Building a nanobody against a carrier domain: questions and answers

What stands out on this target? A phenylalanine sits exposed on a helix, right after the serine of an Asp-Ser motif, with acidic side chains on several sides. The target is a carrier domain-containing protein from Eubacteriales, and the sequence may be one domain of it. In carrier proteins, the serine of such a motif typically holds the prosthetic group that carries the cargo.

Target sequence: MEEKIKKIVQMALEEVNEDADEVIEYGENTALFGKGEGMDSFSFVTLISNIEEQIQEQFGKEVYLVSDQVYEKKYNPFATIGSLEKYIAEQVQEEA

Starting nanobody (VHH) sequence: EVQLVESGGGLVQPGGSLRLSCAASGRISNIPVSGWYRQAPGKGRELVAGINSSGRPLGYADSVKGRFTISRDNAKNTLYLQMNSLRPEDTAVYYCAFRERYPRGGRYRYYDYWGQGTLVTVSS

Here is the predicted structure of the unmutated complex.
Amino acid sequence: MEEKIKKIVQMALEEVNEDADEVIEYGENTALFGKGEGMDSFSFVTLISNIEEQIQEQFGKEVYLVSDQVYEKKYNPFATIGSLEKYIAEQVQEEA
Amino acid sequence: EVQLVESGGGLVQPGGSLRLSCAASGRISNIPVSGWYRQAPGKGRELVAGINSSGRPLGYADSVKGRFTISRDNAKNTLYLQMNSLRPEDTAVYYCAFRERYPRGGRYRYYDYWGQGTLVTVSS
């Protein structure tokens, strides 16, 4: 599961990078989004959309990575690629 | 040619409400993401809200959470931004944007359509 999630994030990042002025390299501690670091906002929401599509395709699950609950947290799961991957793993394992 | 036509901007008092609309003319296919941006005088352009093709919001700027709501009407190909409890710091030119995804050379590429902007002024 963790390897599939890493591949999903890496592939989605590569697709977004095709049109980016500045390429965001894949890396666990790489800043992803926020406080003027990482990718721009439109690229970020594009990345999230691509990841949700891949999760549906590969795991058969609908996940909503950005919700009001996440926006109310005191930490940013979108701060780095590593924190994003951890958050995705939690959402994929969540039971109905 | 695809064009985005924005409407609904204007002058409003603090605490008031406005509803922005963005109608897409022409044919665009495969729009995974669309949204609203704004640019205040002397500042950079910032994302206000994003939404996916199914109408589920993808995020809001912290400064507008709980006050602004993004939505879309797929039957009308129209994107909306409901702005409530407006503040002077919301004064900006608001732009809608649609991001089209298309194949090219065995890969996917993106092309962004932008509206011309609609001015929102919040002042007494």

How does the starting design meet this surface? Residues are numbered sequentially along each chain. The exposed phenylalanine is target F42. In the starting model, the binder's V33 (CDR1), Y37 (framework), and A97, R99 and D112 (all CDR3) lie against it. Around that centre, binder arginines pair with target acids: R56 with E52, R101 with E53, R107 with E18 and R109 with D19. Binder Y110 reaches D19, T46 and N50.

How far can these answers be trusted? Structures and outcomes alike are calculated, not observed in an experiment, and whether any of these designs really binds is unknown. Each variant is compared with the reference, the best design so far, and replaces it only if it ranks better.

What happens with the replacement P32->F, in CDR1 of the starting design?
Result: Predicted affinity stays about level, so the reference is unchanged. Binder P32 only just reaches target S49, while F32 lies against T46, S49 and N50. The added contact brings no visible gain here, perhaps because two of those three neighbours are polar and one is only partly nonpolar.

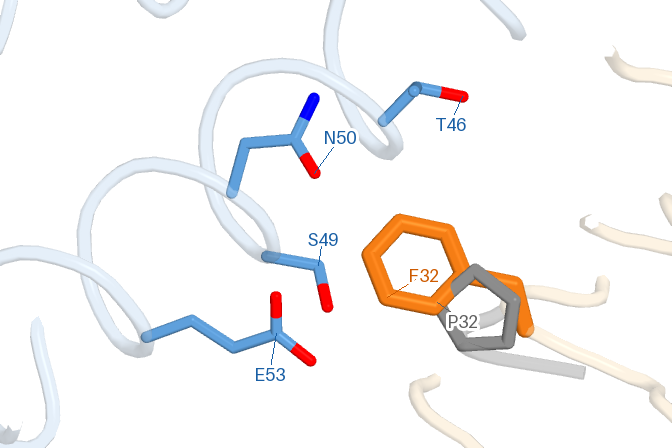
Close-up of P32->F in the starting design, old side chain gray, new one orange, and target residues T46, S49, N50 and E53 blue. Here and below, any dashes link polar atoms that lie close in one sampled model; only those that persist from model to model count as bonds in the text.

What does D112->N do, near the end of CDR3?
Result: The modelled interface deteriorates, and the reference stays. Binder D112 rests against target F42, but the placement of N112 is too uncertain to read its contacts. The replacement removes a negative charge at nearly constant size; the contacts don't show why that costs anything.

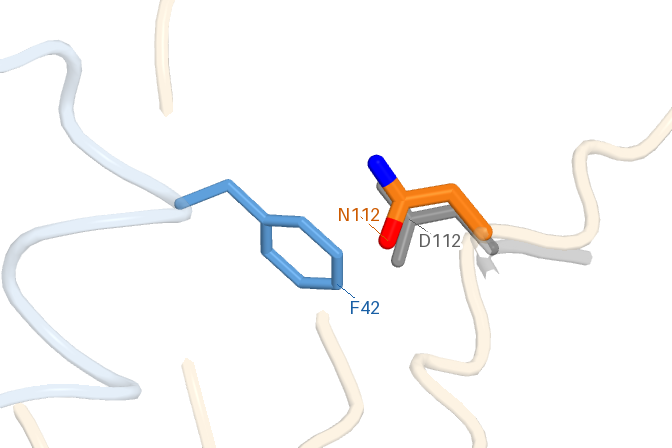
Close-up of D112->N, with target residue F42.

And Y110->I, at the CDR3 position that reaches D19, T46 and N50?
Result: Predicted affinity falls, and the reference is kept. Binder Y110 packs against target D19 and T46, hydrogen-bonds to N50, and bonds to D19 through its own backbone. I110 has no reliably modelled position. A likely reason for the drop is that isoleucine has no hydroxyl group with which to replace the bond to N50.

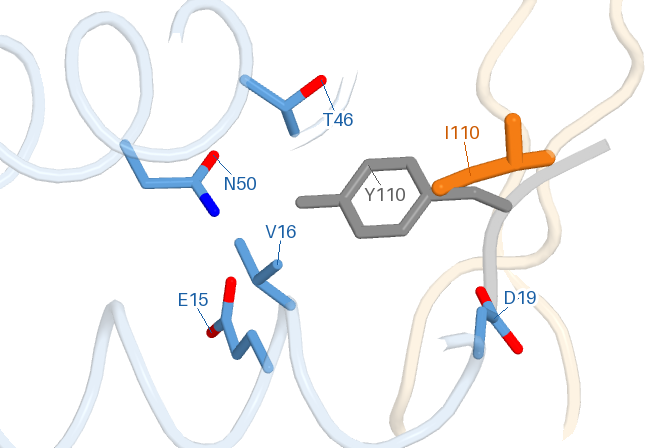
Close-up of Y110->I, with target residues E15, V16, D19, T46 and N50.

What follows from G59->L, in CDR2?
Result: The modelled interface improves greatly, and this variant becomes the reference. Binder G59 has only a slight contact with target V66. L59 packs against F33, S41, F44 and V45, a mostly nonpolar group, so the gain probably comes from burying a greasy side chain among greasy neighbours. It outweighs some losses elsewhere: Y37 no longer bonds to the backbone of F42, R107 loses its salt bridge with E18, and D112 leaves F42. Binder Y108 gains a backbone hydrogen bond to E15.

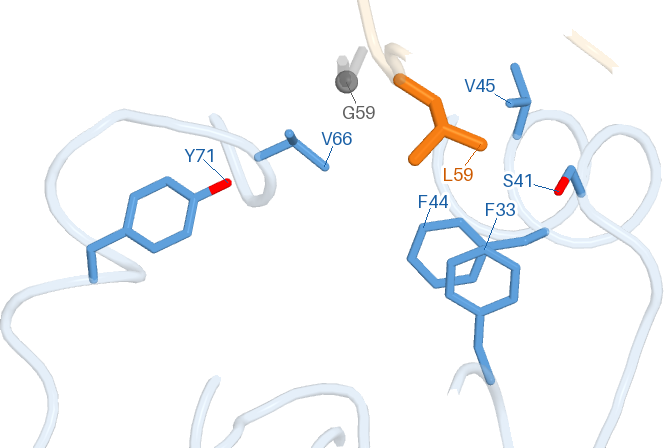
Close-up of G59->L, with target residues F33, S41, F44, V45, V66 and Y71.

Can a large aromatic ring fit at the start of CDR2, in G50->W?
Result: Predicted affinity falls sharply, and the reference stays. Binder G50 lies close to target V45 with little contact, and W50 does pack on F42 and V45. Meanwhile V33 loses T46, Y37 loses F42 and L58 loses S49. The bulk of tryptophan seems to displace neighbours that were already well placed.

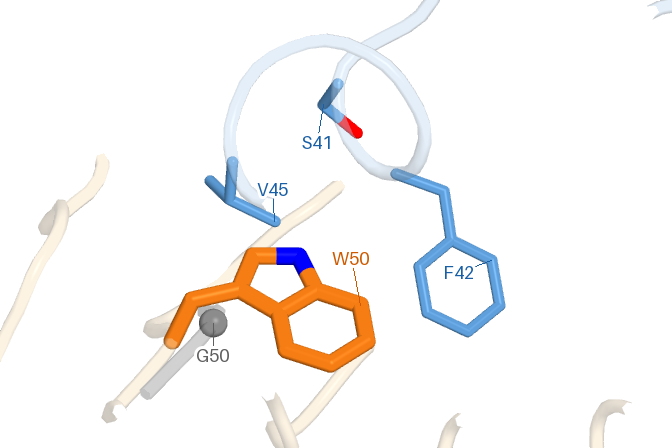
Close-up of G50->W, with target residues S41, F42 and V45.

What does V33->M do in CDR1?
Result: The modelled interface deteriorates badly, so the variant is dropped. Binder V33 touches target F42, V45 and T46. M33 cannot be placed with confidence. Methionine is also nonpolar, so greasiness alone is not enough; its longer, more flexible chain may suit this spot less well than compact valine.

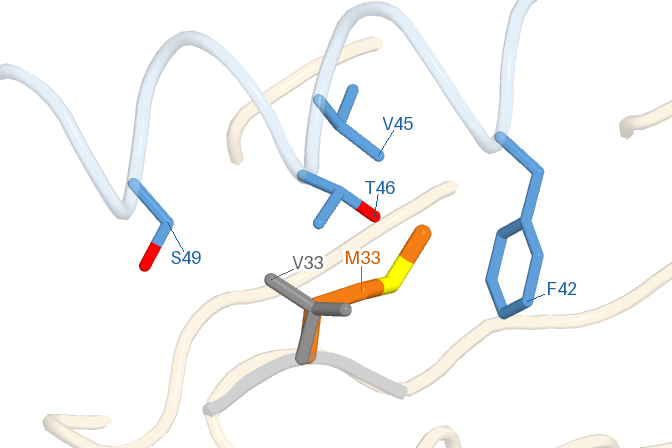
Close-up of V33->M, with target residues F42, V45, T46 and S49.

How does Y108->I fare, in CDR3?
Result: Predicted affinity drops, and the reference is unchanged. I108 still packs on target E15, but its backbone hydrogen bond moves from E15 to E18. Binder R101 gains a salt bridge with E15, yet L59 loses F33, S41 and F44. The loss of those L59 contacts fits the poorer ranking, though why a change at 108 should disturb them is unclear.

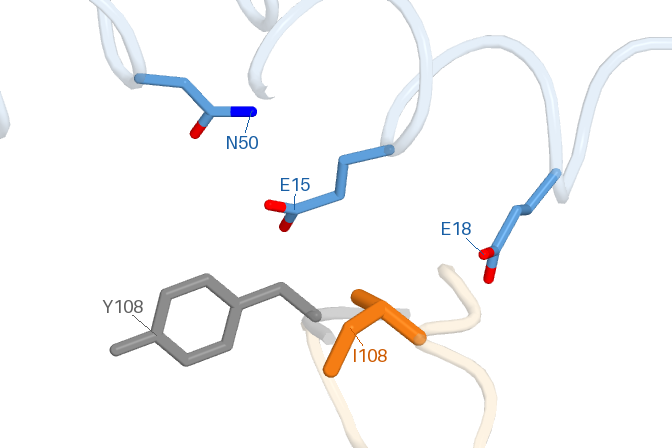
Close-up of Y108->I, with target residues E15, E18 and N50.

What if P32->F is tried again, now with L59 present?
Result: This time the modelled interface improves, and the variant becomes the reference. F32 makes the same contacts as before, with target T46, S49 and N50. Binder Y110 also gains packing on V16, while L59 gives up F44. The value of this replacement evidently depends on the rest of the design, but the contacts don't fully say how.

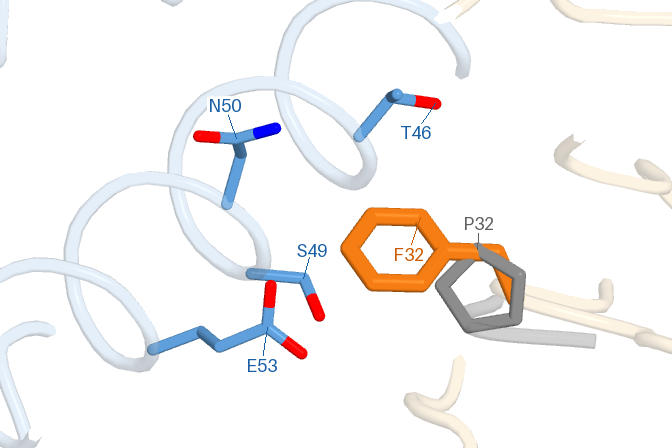
Close-up of P32->F in the design carrying L59, with target residues T46, S49, N50 and E53.

Does the charge at 101 matter, as tested by R101->T in CDR3?
Result: Predicted affinity falls, and the reference stays. Binder R101 forms a salt bridge with target E53, whereas T101 holds no steady contact. Y110 picks up a backbone bond to D19, which does not make up the difference. The simplest reading is that uncharged threonine leaves E53 without its partner.

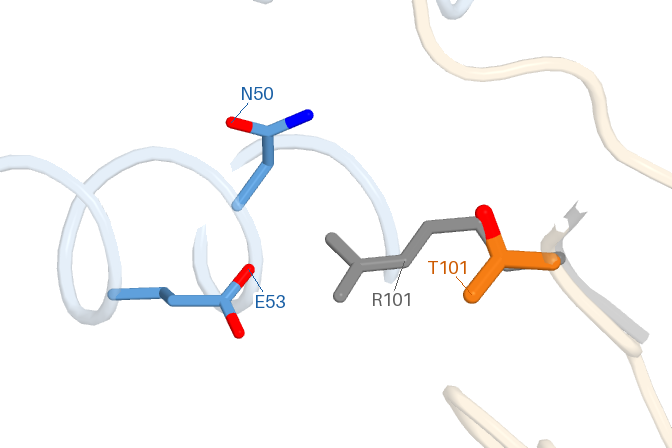
Close-up of R101->T, with target residues N50 and E53.

What about proline at position 50, in G50->P?
Result: The modelled interface deteriorates, and the variant is not kept. P50 packs on target V45, but binder L47 loses F42 and L59 loses both S41 and V45. New contacts from R109 and Y110 to D19 don't compensate. As with tryptophan, added bulk here comes with lost contacts among its neighbours.

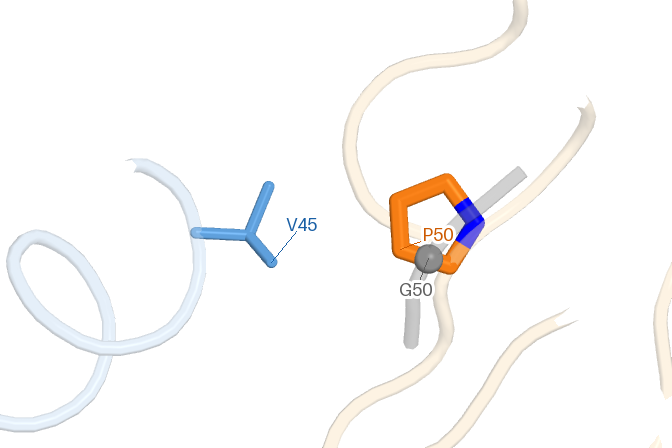
Close-up of G50->P, with target residue V45.

Would a lysine suit the end of CDR1, in G35->K?
Result: Predicted affinity is lower, so the reference holds. Binder G35 just grazes target F42. K35 packs on it, but Y37 and L47 both lose their contact with that same ring. A long, charged side chain is probably a poor substitute for two largely nonpolar neighbours.

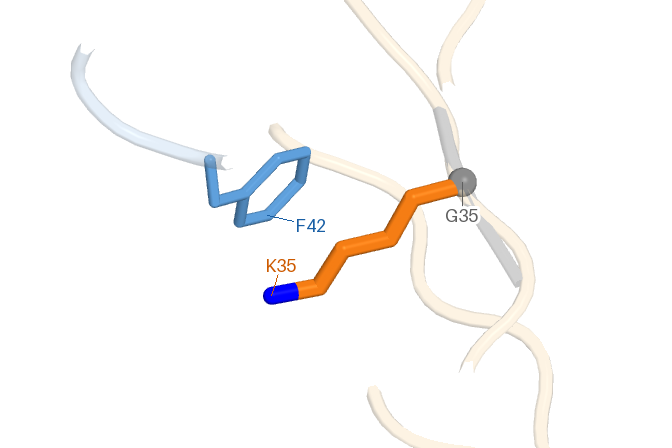
Close-up of G35->K, with target residue F42.

Could Y110->R exploit the nearby acids?
Result: The modelled interface becomes far worse, and the reference is kept. In the reference, binder Y110 packs on target E15, V16 and T46 and hydrogen-bonds to N50. R110 instead packs on D19 and bonds to the backbone of V16. R101 and R107 gain salt bridges with E15 and E18, but V33 loses T46 and Y108 loses its backbone bond to E15. Extra positive charge apparently cannot replace the aromatic ring and its bond to N50.

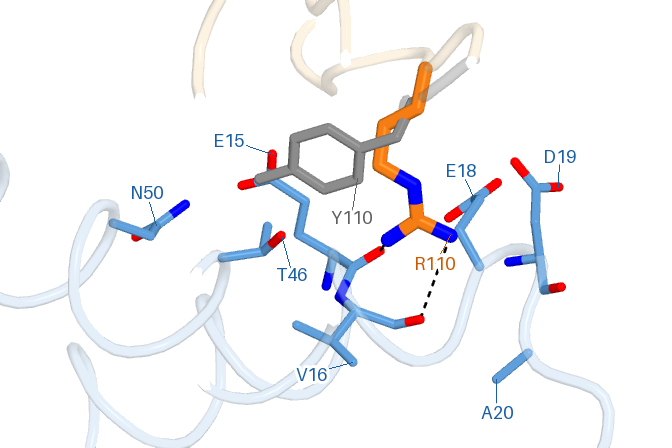
Close-up of Y110->R, with target residues E15, V16, E18, D19, A20, T46 and N50.

What does N52->D do in CDR2?
Result: A fall in predicted affinity, and no change of reference. Binder N52 lies near target S49 and E52 with little contact. D52 puts a negative charge close to E52, also negative, and the two likely repel. Binder K65 also loses its hydrogen bond to Y71.

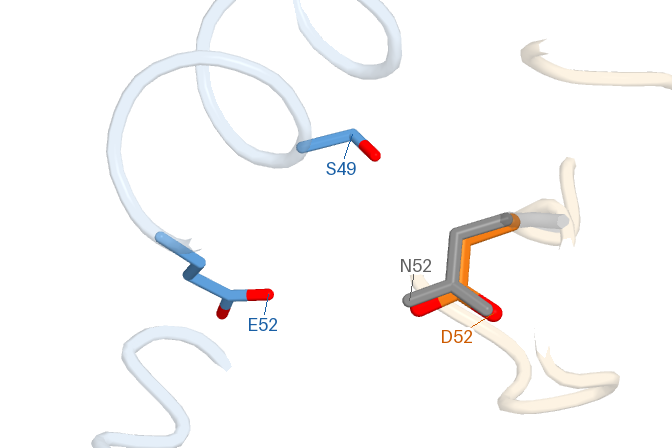
Close-up of N52->D, with target residues S49 and E52.

And A97->V, at the start of CDR3?
Result: The modelled interface improves, and this variant becomes the reference. Both A97 and V97 pack on target F42, and no other contact changes. The larger nonpolar side chain probably covers more of the ring.

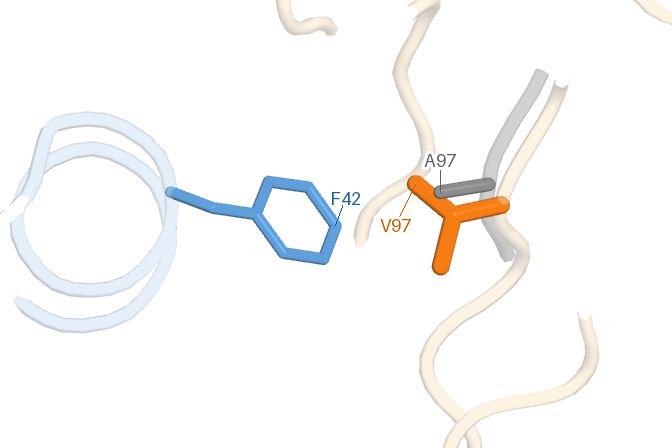
Close-up of A97->V, with target residue F42.

Is valine acceptable at position 50, in G50->V?
Result: Predicted affinity falls, and the reference remains. V50 packs on target F42 and V45, yet binder L47 loses F42 and L59 loses F33. Even a modest side chain at this position seems to cost its neighbours more than it earns.

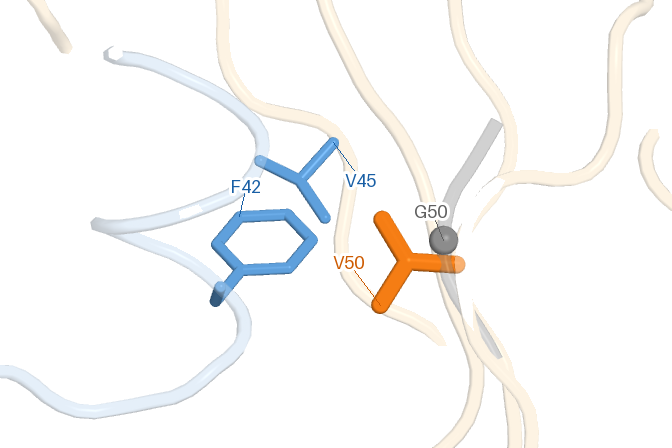
Close-up of G50->V, with target residues F42 and V45.

What does S34->Y change in CDR1?
Result: Practically nothing; predicted affinity is about the same, and the reference stays. Binder S34 and Y34 alike make only slight contact with target F42, which fits the flat outcome.

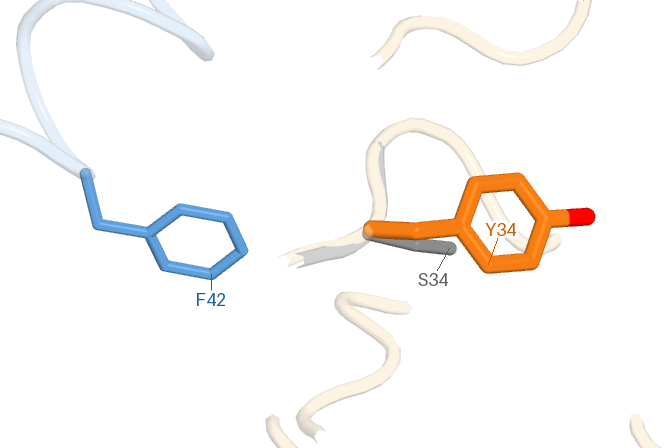
Close-up of S34->Y, with target residue F42.

And S34->Q, at the same position?
Result: The modelled interface again holds about level, with no new reference. Q34 also stays at the margin of target F42. This position appears to have little influence on the interface.

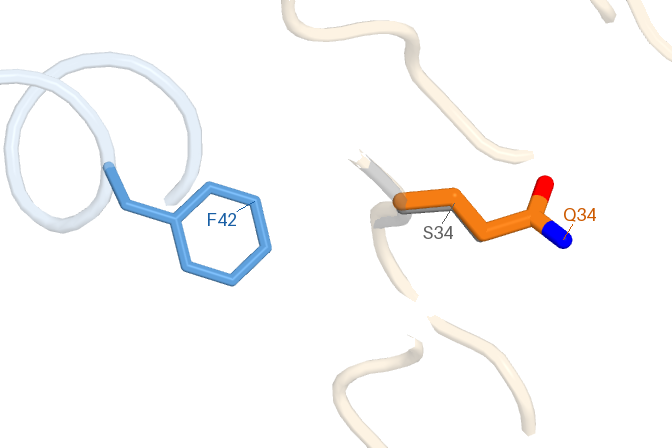
Close-up of S34->Q, with target residue F42.

Can V33->R work, with target E52 in the neighbourhood?
Result: Predicted affinity falls heavily, and the variant is rejected. Binder V33 packs on target F42, V45 and T46, while R33 has no dependable position in the model. A charged side chain is probably a poor match for the nonpolar surface that valine covers.

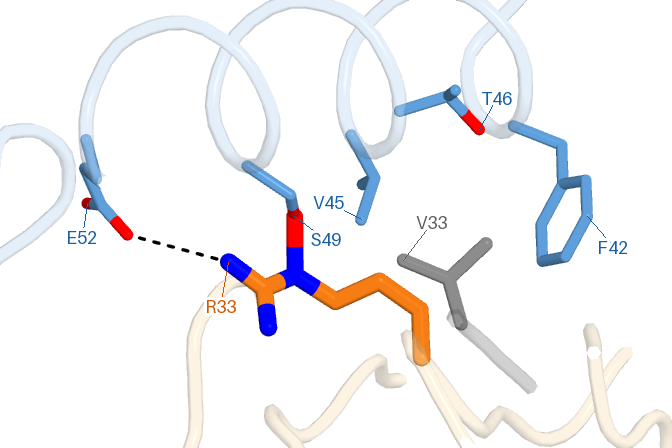
Close-up of V33->R, with target residues F42, V45, T46, S49 and E52.

Which design ends up best? It is the one carrying G59->L, P32->F and A97->V together, and its modelled interface ranks far better than that of the start.

Final sequence: EVQLVESGGGLVQPGGSLRLSCAASGRISNIFVSGWYRQAPGKGRELVAGINSSGRPLLYADSVKGRFTISRDNAKNTLYLQMNSLRPEDTAVYYCVFRERYPRGGRYRYYDYWGQGTLVTVSS

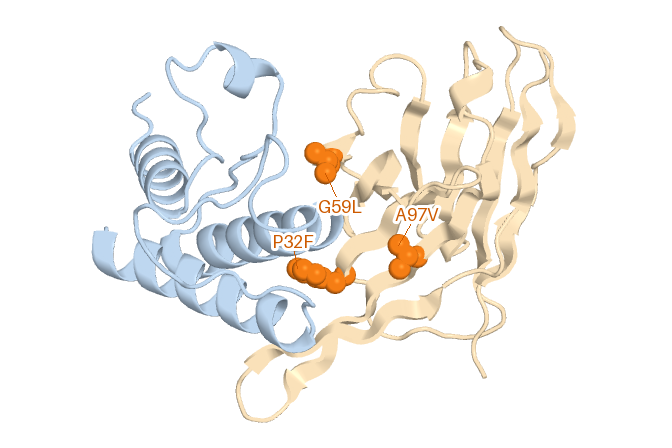
The whole final complex, target pale blue and binder pale orange, with the side chains that differ from the start as orange spheres.

What, then, does this target want from a binder? The predictions favor compact nonpolar side chains around target F42: valine at 33, where methionine and arginine both fare far worse, and valine rather than alanine at 97. They favor leucine at 59, against F33, S41 and V45, the largest single gain seen. Phenylalanine at 32 helps once L59 is present, but not in the original design.

Around that centre, the acids call for positive charge. R101 pairs with E53, and losing it is costly in the one replacement tried. In the final model R56 pairs with E52, R107 with E14 and R109 with D19; these look useful but were never tested. Tyrosine is favored at 110, where it meets E15, V16, T46 and N50, and at 108, beside E15; isoleucine ranks worse at both, and arginine far worse at 110.

What should be avoided? Side chains at position 50, where tryptophan, proline and valine all lose to glycine; lysine at 35; and a negative charge at 52, facing E52. Asparagine at 112 also ranks worse, for reasons the contacts leave open. Position 34 tolerates change without reward. The broader lesson is that a new contact counts only if its neighbours keep theirs.